The starting design is a helical minibinder of 68 residues, set against a peptidase from Aurantimonas aggregata. Every structure here is a model, and every effect on binding is a prediction drawn from those models rather than a measurement.

Target sequence: MVGADPDRVVATARSWRGTPYHDHASLKGVGCDCLGLARGIWREVVGPEPFPIPPYSRDWGETGPREVLAEGVRRMMPEITASEAGPGALVLFRMKPRAITKHVGILTGNDTFLHAYERLGVVEEPLAHAWRRRIAFAFLFPQR

Starting binder sequence: QRILTPELVKEAQKQLKQLYDQYMAKGGKDPDFDQAHQELKNELDTGRAAAEKVLSYLYMIEQLLAAQ

Structure prediction before any mutation:
């Protein structure tokens, strides 16, 4: 299973650092949310976003316990296990034991990741045990 | 009200062009899209583009494109 060049994905992700947090946005330096960060990396590394992609419509997250985001990402990106995930992998975090996964991050080093977080915007931080144990799904950005 | 730097205006213009190209590839016949596109283009051309307006227009354009 071959994905996009991890060094290219990591460099792209890091170019988004400092983008302020803004719901539903995906514009480098201006505003994005966690999905918007992944969408921006997709546009730069893979190509144009298909629309609709993953379901961020009014039904997203409202249909009960279904993993709507993970299912949508799975249709577009090769899935790998959390233990296989390394730099350049897109990861979905489960923030509470029974919650559906809605939080997105990109692994940037062996022990670092980048994400958009509400108070902080796009930041890179240590992939501490608390974050690592919450990785529920992982994916590769595909080749162009 | 945060005003975009020239560099950030260029980022917005690049994204708007990509969305417009996708719209045209789908046939490009939606007056609501055409109006939102023109309004964002005008905002970006003012030299005083407000971040919140730009993000709001981009969101609207994305929703209109998804409805194509």
């Amino acid at each position: 299973m071959v994905g996009a060049d991890p060094d290219r994905v990591v460099a792209t992700a890091r170019s988004w650092r400092g983008t302020p947090y803004h719901d539903h946005a995906s514009l480098k330096g201006v505003g994005c949310d966690c999905l918007g960060l992944a969408r921006g990396i997709w546009r730069e590394v893979v190509g144009p976003e298909p629309f609709p992609i993953p379901p961020y419509s009014r039904d997203w997250g409202e249909t009960g316990p279904r993993e709507v985001l993970a299912e949508g990402v799975r249709r577009m990106m090769p899935e790998i296990t959390a233990s296989e995930a390394g730099p350049g992998a897109l990861v979905l975090f489960r923030m509470k034991p029974r919650a559906i996964t809605k939080h997105v991050g990109i692994l940037t080093g062996n022990d670092t990741f980048l994400h958009a977080y509400e108070r902080l915007g796009v930041v890179e931080e240590p992939l501490a045990h608390a974050w690592r144990r919450r990785i529920a799904f992982a994916f590769l950005f595909p080749q162009r | 009200q945060r005003i975009l730097t020239p560099e950030l205006v260029k980022e917005a213009q690049k994204q708007l062009k990509q969305l417009y190209d996708q719209y045209m590839a789908k046939g490009g016949k939606d007056p609501d899209f055409d109006q939102a596109h023109q309004e964002l283009k005008n905002e970006l051309d003012t030299g005083r583009a407000a971040a919140e307006k730009v993000l709001s227009y981009l969101y609207m354009i994305e929703q209109l494109l998804a409805a194509q």

The binder meets a surface made mostly of loops, using its N-terminal loop, helix 1 and helix 3. Its R2, L4 and L8 gather around the target's V30, while A12, Q15 and L58 lie against the target's L27. From helix 3, L55 reaches into the target loop that runs from H22 to G31, and Y59 rests on the target's H24. Farther along, binder L19, Q22 and L65 meet the target's F51, and binder E62 forms a salt bridge with the target's R39. Each step makes one edit to the parent, the best design so far. Edits always name binder residues.

Step 1 is L55K. With this edit in place, predicted binding is far weaker than for the parent. The leucine nestles among the target's H22, A25, L27, V30 and G31, whereas the lysine variant has no reliable placement on the target. Burying a charge costs it its surrounding water, and this largely nonpolar site probably offers little in return. The parent keeps L55.

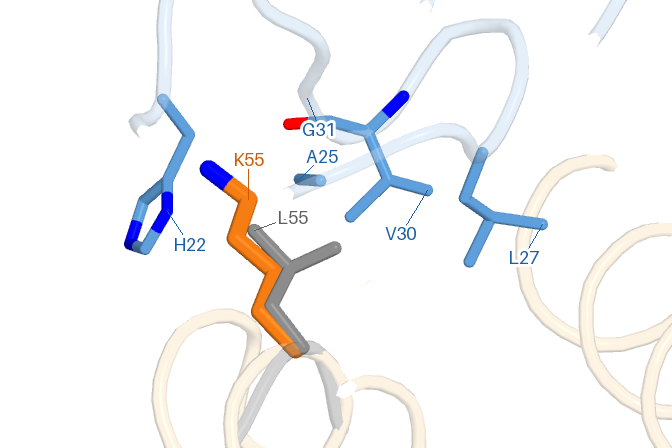
L55K laid onto the parent's pose beside target H22, A25, L27, V30 and G31, with the old side chain gray, the new one orange and target residues blue. The close-ups each come from a single predicted structure, whose polar contacts are dashed; the discussion ignores those that don't recur across predictions.

Step 2 is L4A. What it does to modelled binding is weaken it sharply. From the N-terminal loop, L4 leans on the target's V30, and with alanine there the model cannot settle on a complex. A methyl group likely lacks the reach to cover that valine. The leucine stays.

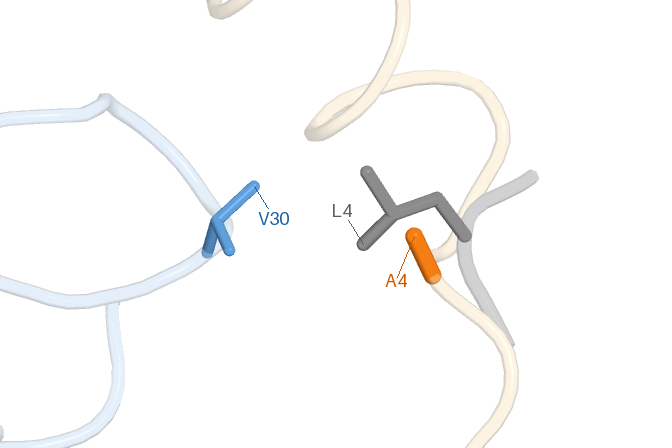
L4A laid onto the parent's pose, next to target V30.

Step 3 is E62Q. The predicted effect on binding is a loss. The helix 3 glutamate pairs with the target's R39, but also sits near the like charge of the target's E49. Glutamine keeps the shape without the charge, and only grazes target H24 and R39. Elsewhere, binder Q15 loses its hydrogen bond to target R43, and binder L19 and L58 come away from target F51 and L27, respectively. The salt bridge seems to be worth more than relief from the repulsion, and E62 is retained.

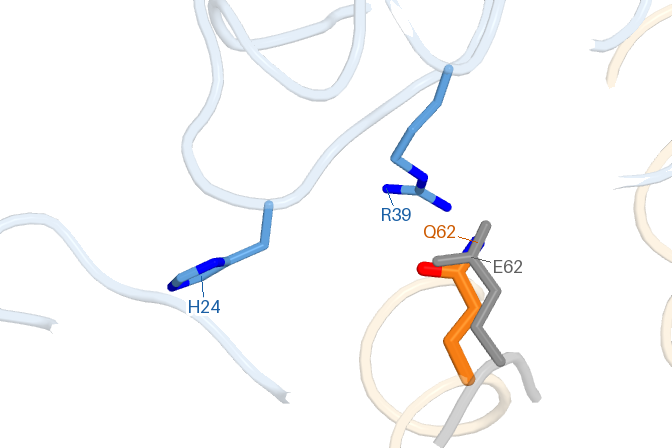
E62Q shown with target H24 and R39.

Step 4 is E11D. After this edit, the binder is expected to show a large loss in affinity relative to the parent. E11, on helix 1, only brushes the target's L27 and K28, yet the aspartate variant cannot be placed with confidence. Such light contacts do not explain the result. Aspartate is shorter and less at home in a helix, so it may unsettle helix 1. The edit is dropped.

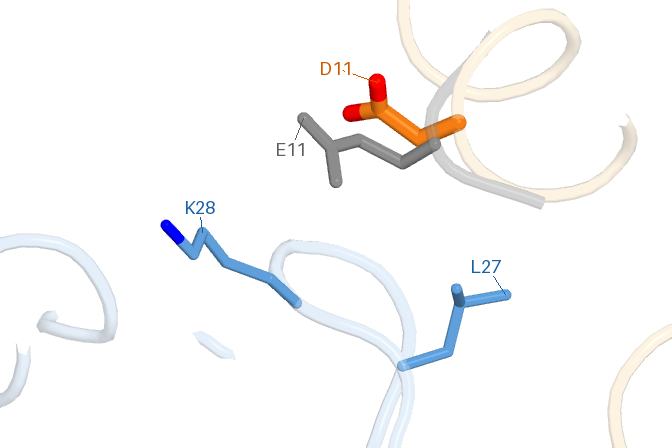
E11D shown with target L27 and K28.

Step 5 is L58R. This variant is predicted to bind the target much worse. L58 makes a hydrophobic contact from helix 3 to the target's L27, and arginine leaves the binding mode uncertain. A long, charged side chain is probably a poor partner for a leucine that the binder otherwise encloses. The parent is unchanged.

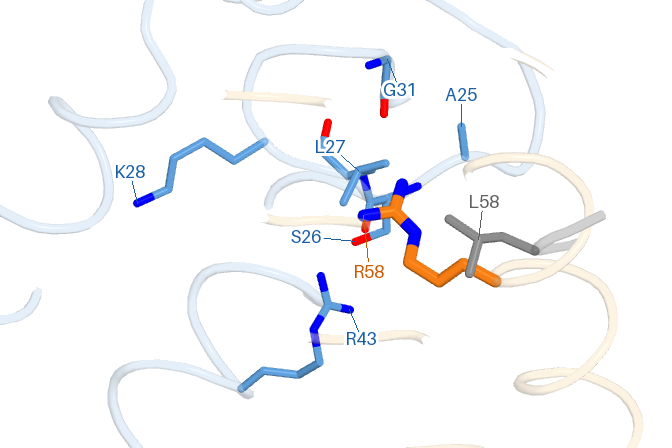
L58R laid onto the parent's pose, with target A25, S26, L27, K28, G31 and R43.

Step 6 is E62R. With arginine in place, computed binding is weaker than for the parent. Reversing the charge swaps the partners: R62 forms a salt bridge with the target's E49, but lies against the target's R39, now a like charge. Binder Q15 loses its hydrogen bond to target R43, and binder L19 and Q22 both leave target F51. The new ion pair apparently cannot make up for these changes, so glutamate remains.

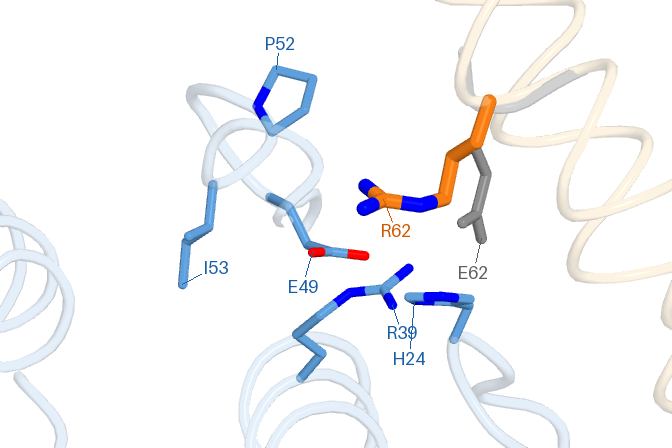
E62R shown with target H24, R39, E49, P52 and I53.

Step 7 is R2Q. The edit weakens predicted binding. In the N-terminal loop, R2 lies along the target's V30 and hydrogen-bonds to its backbone, while glutamine holds no lasting contact. Arginine offers both a long aliphatic stem and a hydrogen-bonding tip, and the shorter glutamine likely cannot span the same gap. R2 is kept.

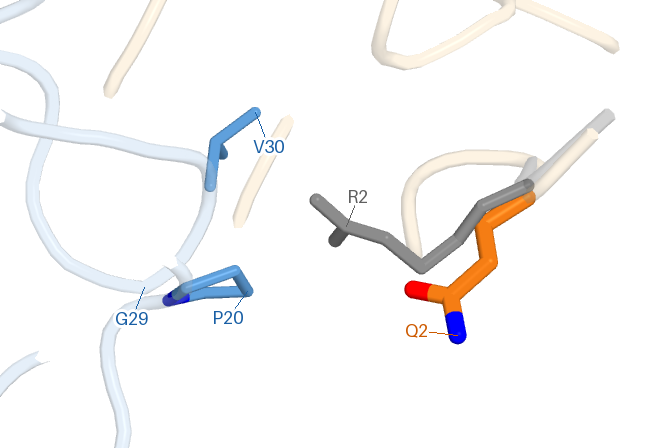
R2Q shown with target P20, G29 and V30.

Step 8 is A51M. The computed verdict on binding is a loss. The helix 3 alanine just reaches the target's V30, and methionine makes fuller contact with it. However, binder R2 loses its hydrogen bond to the backbone of that same valine. The larger side chain may crowd the N-terminal loop, a reminder to check what a new contact displaces. The parent keeps A51.

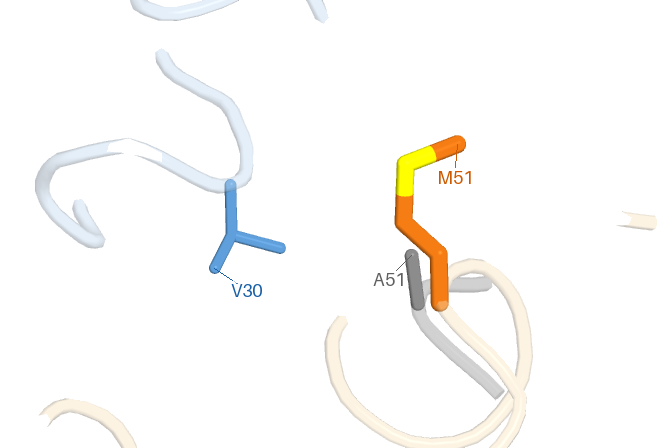
A51M shown with target V30.

Step 9 is L55Y. After this edit, modelled affinity falls far below the parent's. Leucine fits among the target's H22, A25, L27, V30 and G31, but tyrosine yields no dependable pose. Its rigid ring and polar hydroxyl are probably hard to accommodate. Taken with L55K, this suggests a site that needs both nonpolar character and a compact shape. L55 stays.

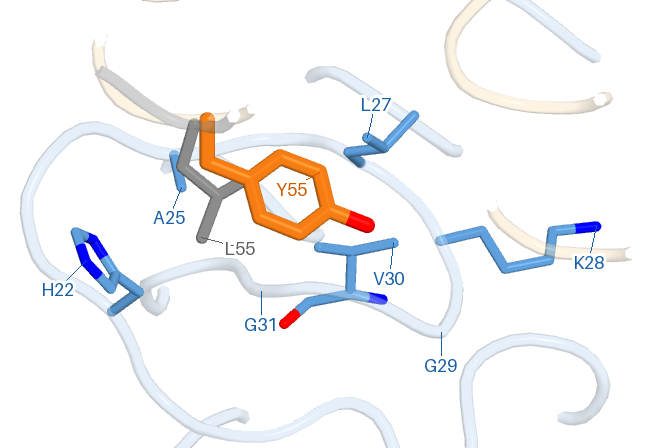
L55Y laid onto the parent's pose, with target H22, A25, L27, K28, G29, V30 and G31.

Step 10 is A12Q. The variant is expected to bind far worse. A12 sits on helix 1 directly against the target's L27, and with glutamine the model finds no convincing arrangement. When even a methyl group touches the target, a longer side chain may have nowhere to go. The edit is set aside.

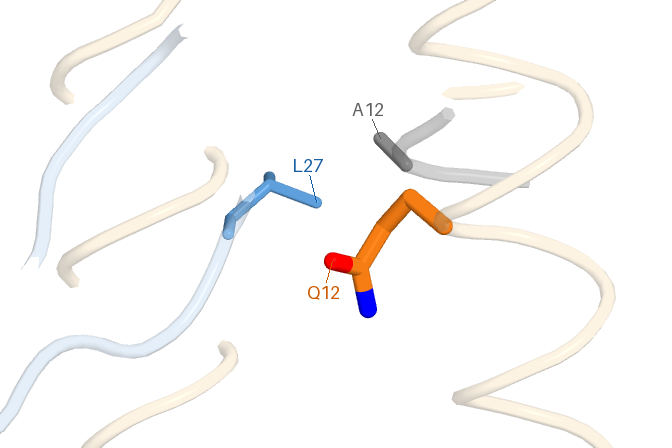
A12Q shown with target L27.

Step 11 is T46S. With serine in place, predicted binding is stronger than for the parent. Neither threonine nor serine at this helix 2 position keeps a contact with the target, so the contacts offer no explanation. Removing the branching methyl might let the binder's own structure settle more easily, though that is conjecture. The T46S design becomes the parent.

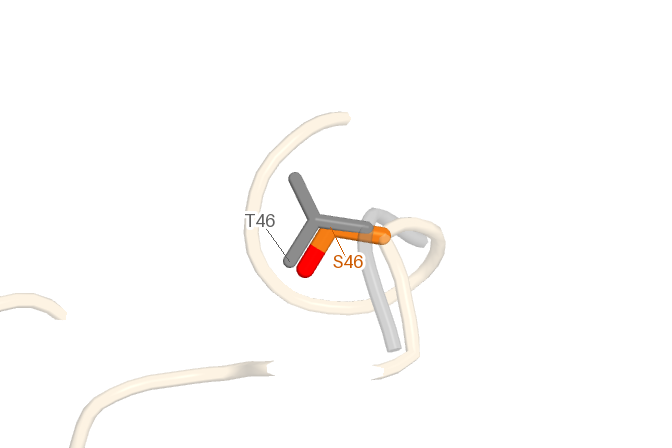
T46S, with no target residue close enough to be drawn.

Step 12 is A51G. The edit greatly weakens modelled binding. Glycine, like alanine, only skims the target's V30, but binder R2 loses its hydrogen bond to that residue's backbone, as it did with A51M. Since both a larger and a smaller residue disturb the same bond, alanine may supply the spacing the N-terminal loop needs. Glycine may also loosen helix 3. A51 remains.

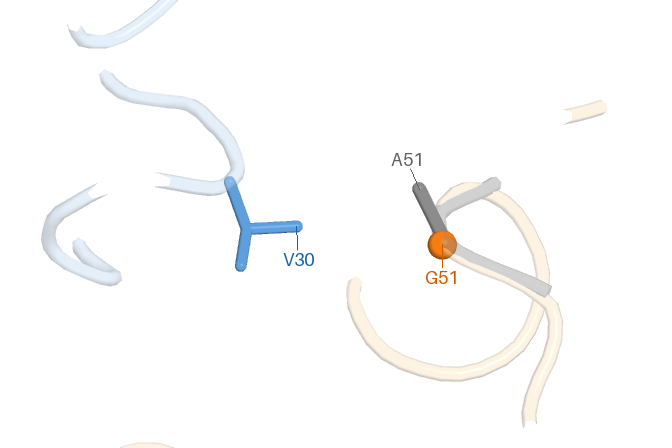
A51G shown with target V30.

Step 13 is A12V. The prediction for binding is a large loss. Alanine's contact with the target's L27 gives way to a complex that cannot be modelled with confidence. Valine is nonpolar, so polarity alone is unlikely to account for the trouble at this position. Glutamine and valine are both bigger than alanine, which points to a lack of room. The parent stands.

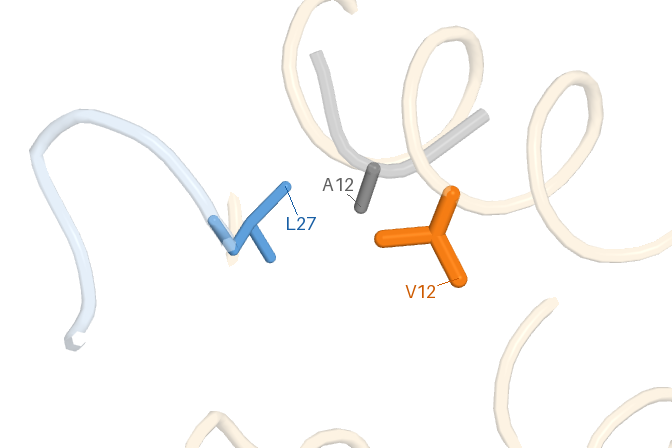
A12V shown with target L27.

Step 14 is L4P. After this edit, the binder is expected to have much lower affinity than the parent. Leucine covers the target's V30, while the proline variant has no trustworthy pose. Proline constrains the loop backbone and, like alanine, lacks leucine's reach. Both results fit a need for a sizeable hydrophobic side chain here, and L4 is retained.

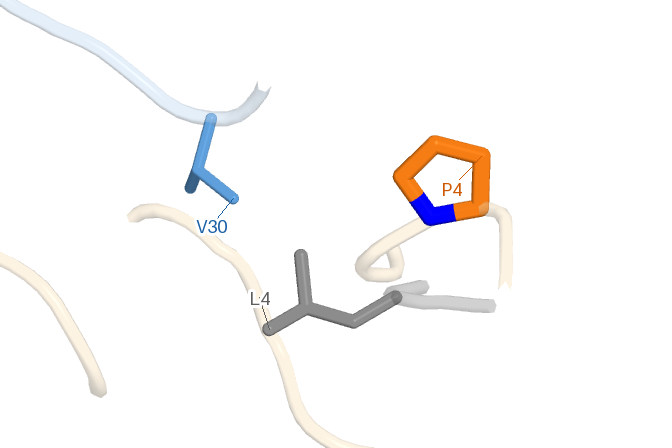
L4P shown with target V30.

Step 15 is E62R, now on the parent that carries T46S. This variant is predicted to bind far worse. The salt bridge to the target's R39 is again traded for one to the target's E49, and this time R62 lies near the positive charges of both R39 and R43 on the target. Seeing a loss on both parents strengthens the inference that this spot prefers a negative charge. E62 stays.

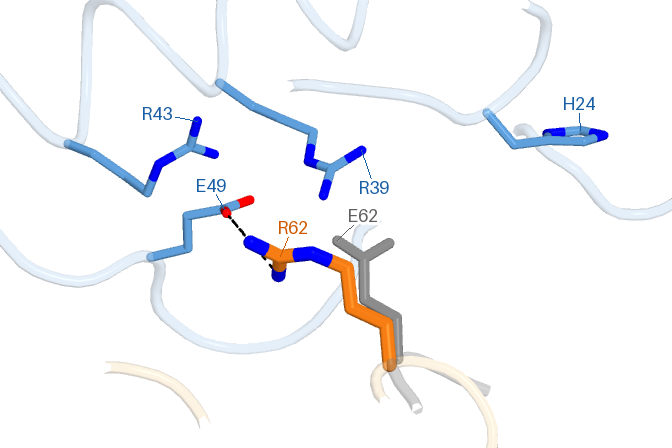
E62R shown with target H24, R39, R43 and E49.

Step 16 is S56K. With lysine in place, computed binding is stronger than for the parent. Neither residue at this helix 3 position makes a persistent contact with the target. The one change at the interface is that binder E62 comes back near the like charge of target E49, which does not explain a gain. Lysine generally suits a helix better than serine and may steady the one that carries L55, L58 and E62. S56K joins T46S in the parent.

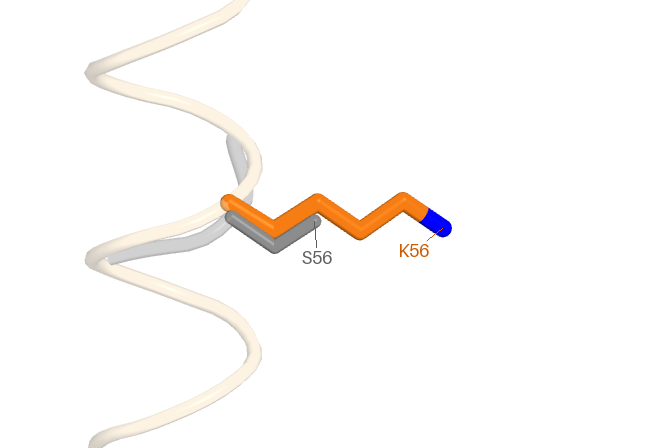
S56K, with no target residue close enough to be drawn.

Step 17 is A12G. The edit strengthens predicted binding. Alanine presses against the target's L27, whereas glycine only brushes it, and the neighbouring contacts rearrange. Binder Q15 gives up its contact with target L27 and its hydrogen bond to the backbone of target S26, and now lies against target R43. Binder L55 regains contact with target G31. Glycine usually costs a helix some stability, but here the extra room may let the binder seat better, consistent with the losses for glutamine and valine. The edit is carried forward.

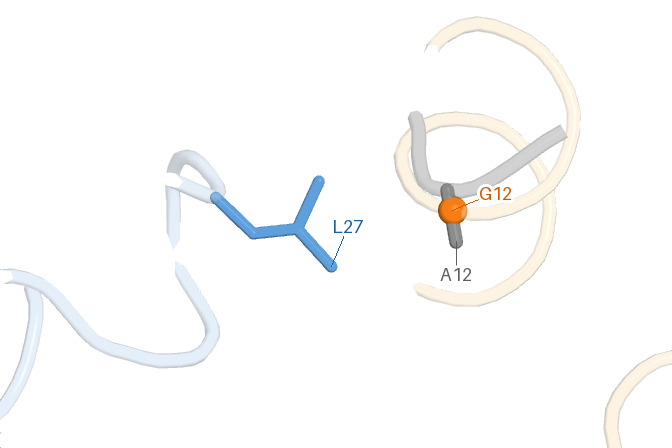
A12G shown with target L27.

The best design overall carries A12G, T46S and S56K, and is predicted to bind far better than the start, with a confidently modelled interface.

Final binder sequence: QRILTPELVKEGQKQLKQLYDQYMAKGGKDPDFDQAHQELKNELDSGRAAAEKVLKYLYMIEQLLAAQ

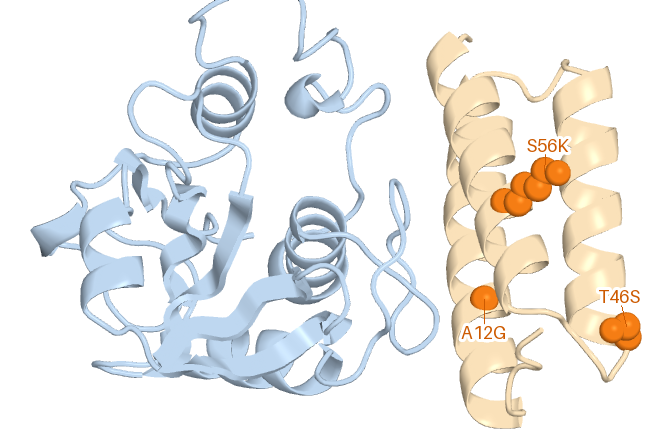
The whole final complex, with the target pale blue, the binder pale orange and the side chains that differ from the start as orange spheres.

The predictions favor a binder that wraps the target's L27 and V30 in well-fitted hydrophobic side chains. Keep leucine at binder positions 4, 55 and 58, and arginine at 2, which in the final model hydrogen-bonds to the backbone of target G29 and V30. Keep glutamate at 62 for the salt bridge to target R39, and prefer it to aspartate at 11. Small residues suit the tight spots: glycine at 12 and alanine at 51. Serine at 46 and lysine at 56 are also favored, probably through indirect effects.

Other binder positions support the final interface, though no edit tests them. L8 covers target G29 and V30, Y59 rests on target H24, L19, Q22 and L65 meet target F51, and A66 meets target P52. Hydrogen bonds run from binder Q15 to target R43, from binder E52 to target H22, and from binder Q22 to the backbone of target E49.

The predictions argue against a positive charge at binder positions 55, 58 or 62, a neutral amide at 62, a bulky ring at 55, shorter side chains at 2 or 4, anything larger than alanine at 12, and either growing or trimming the alanine at 51.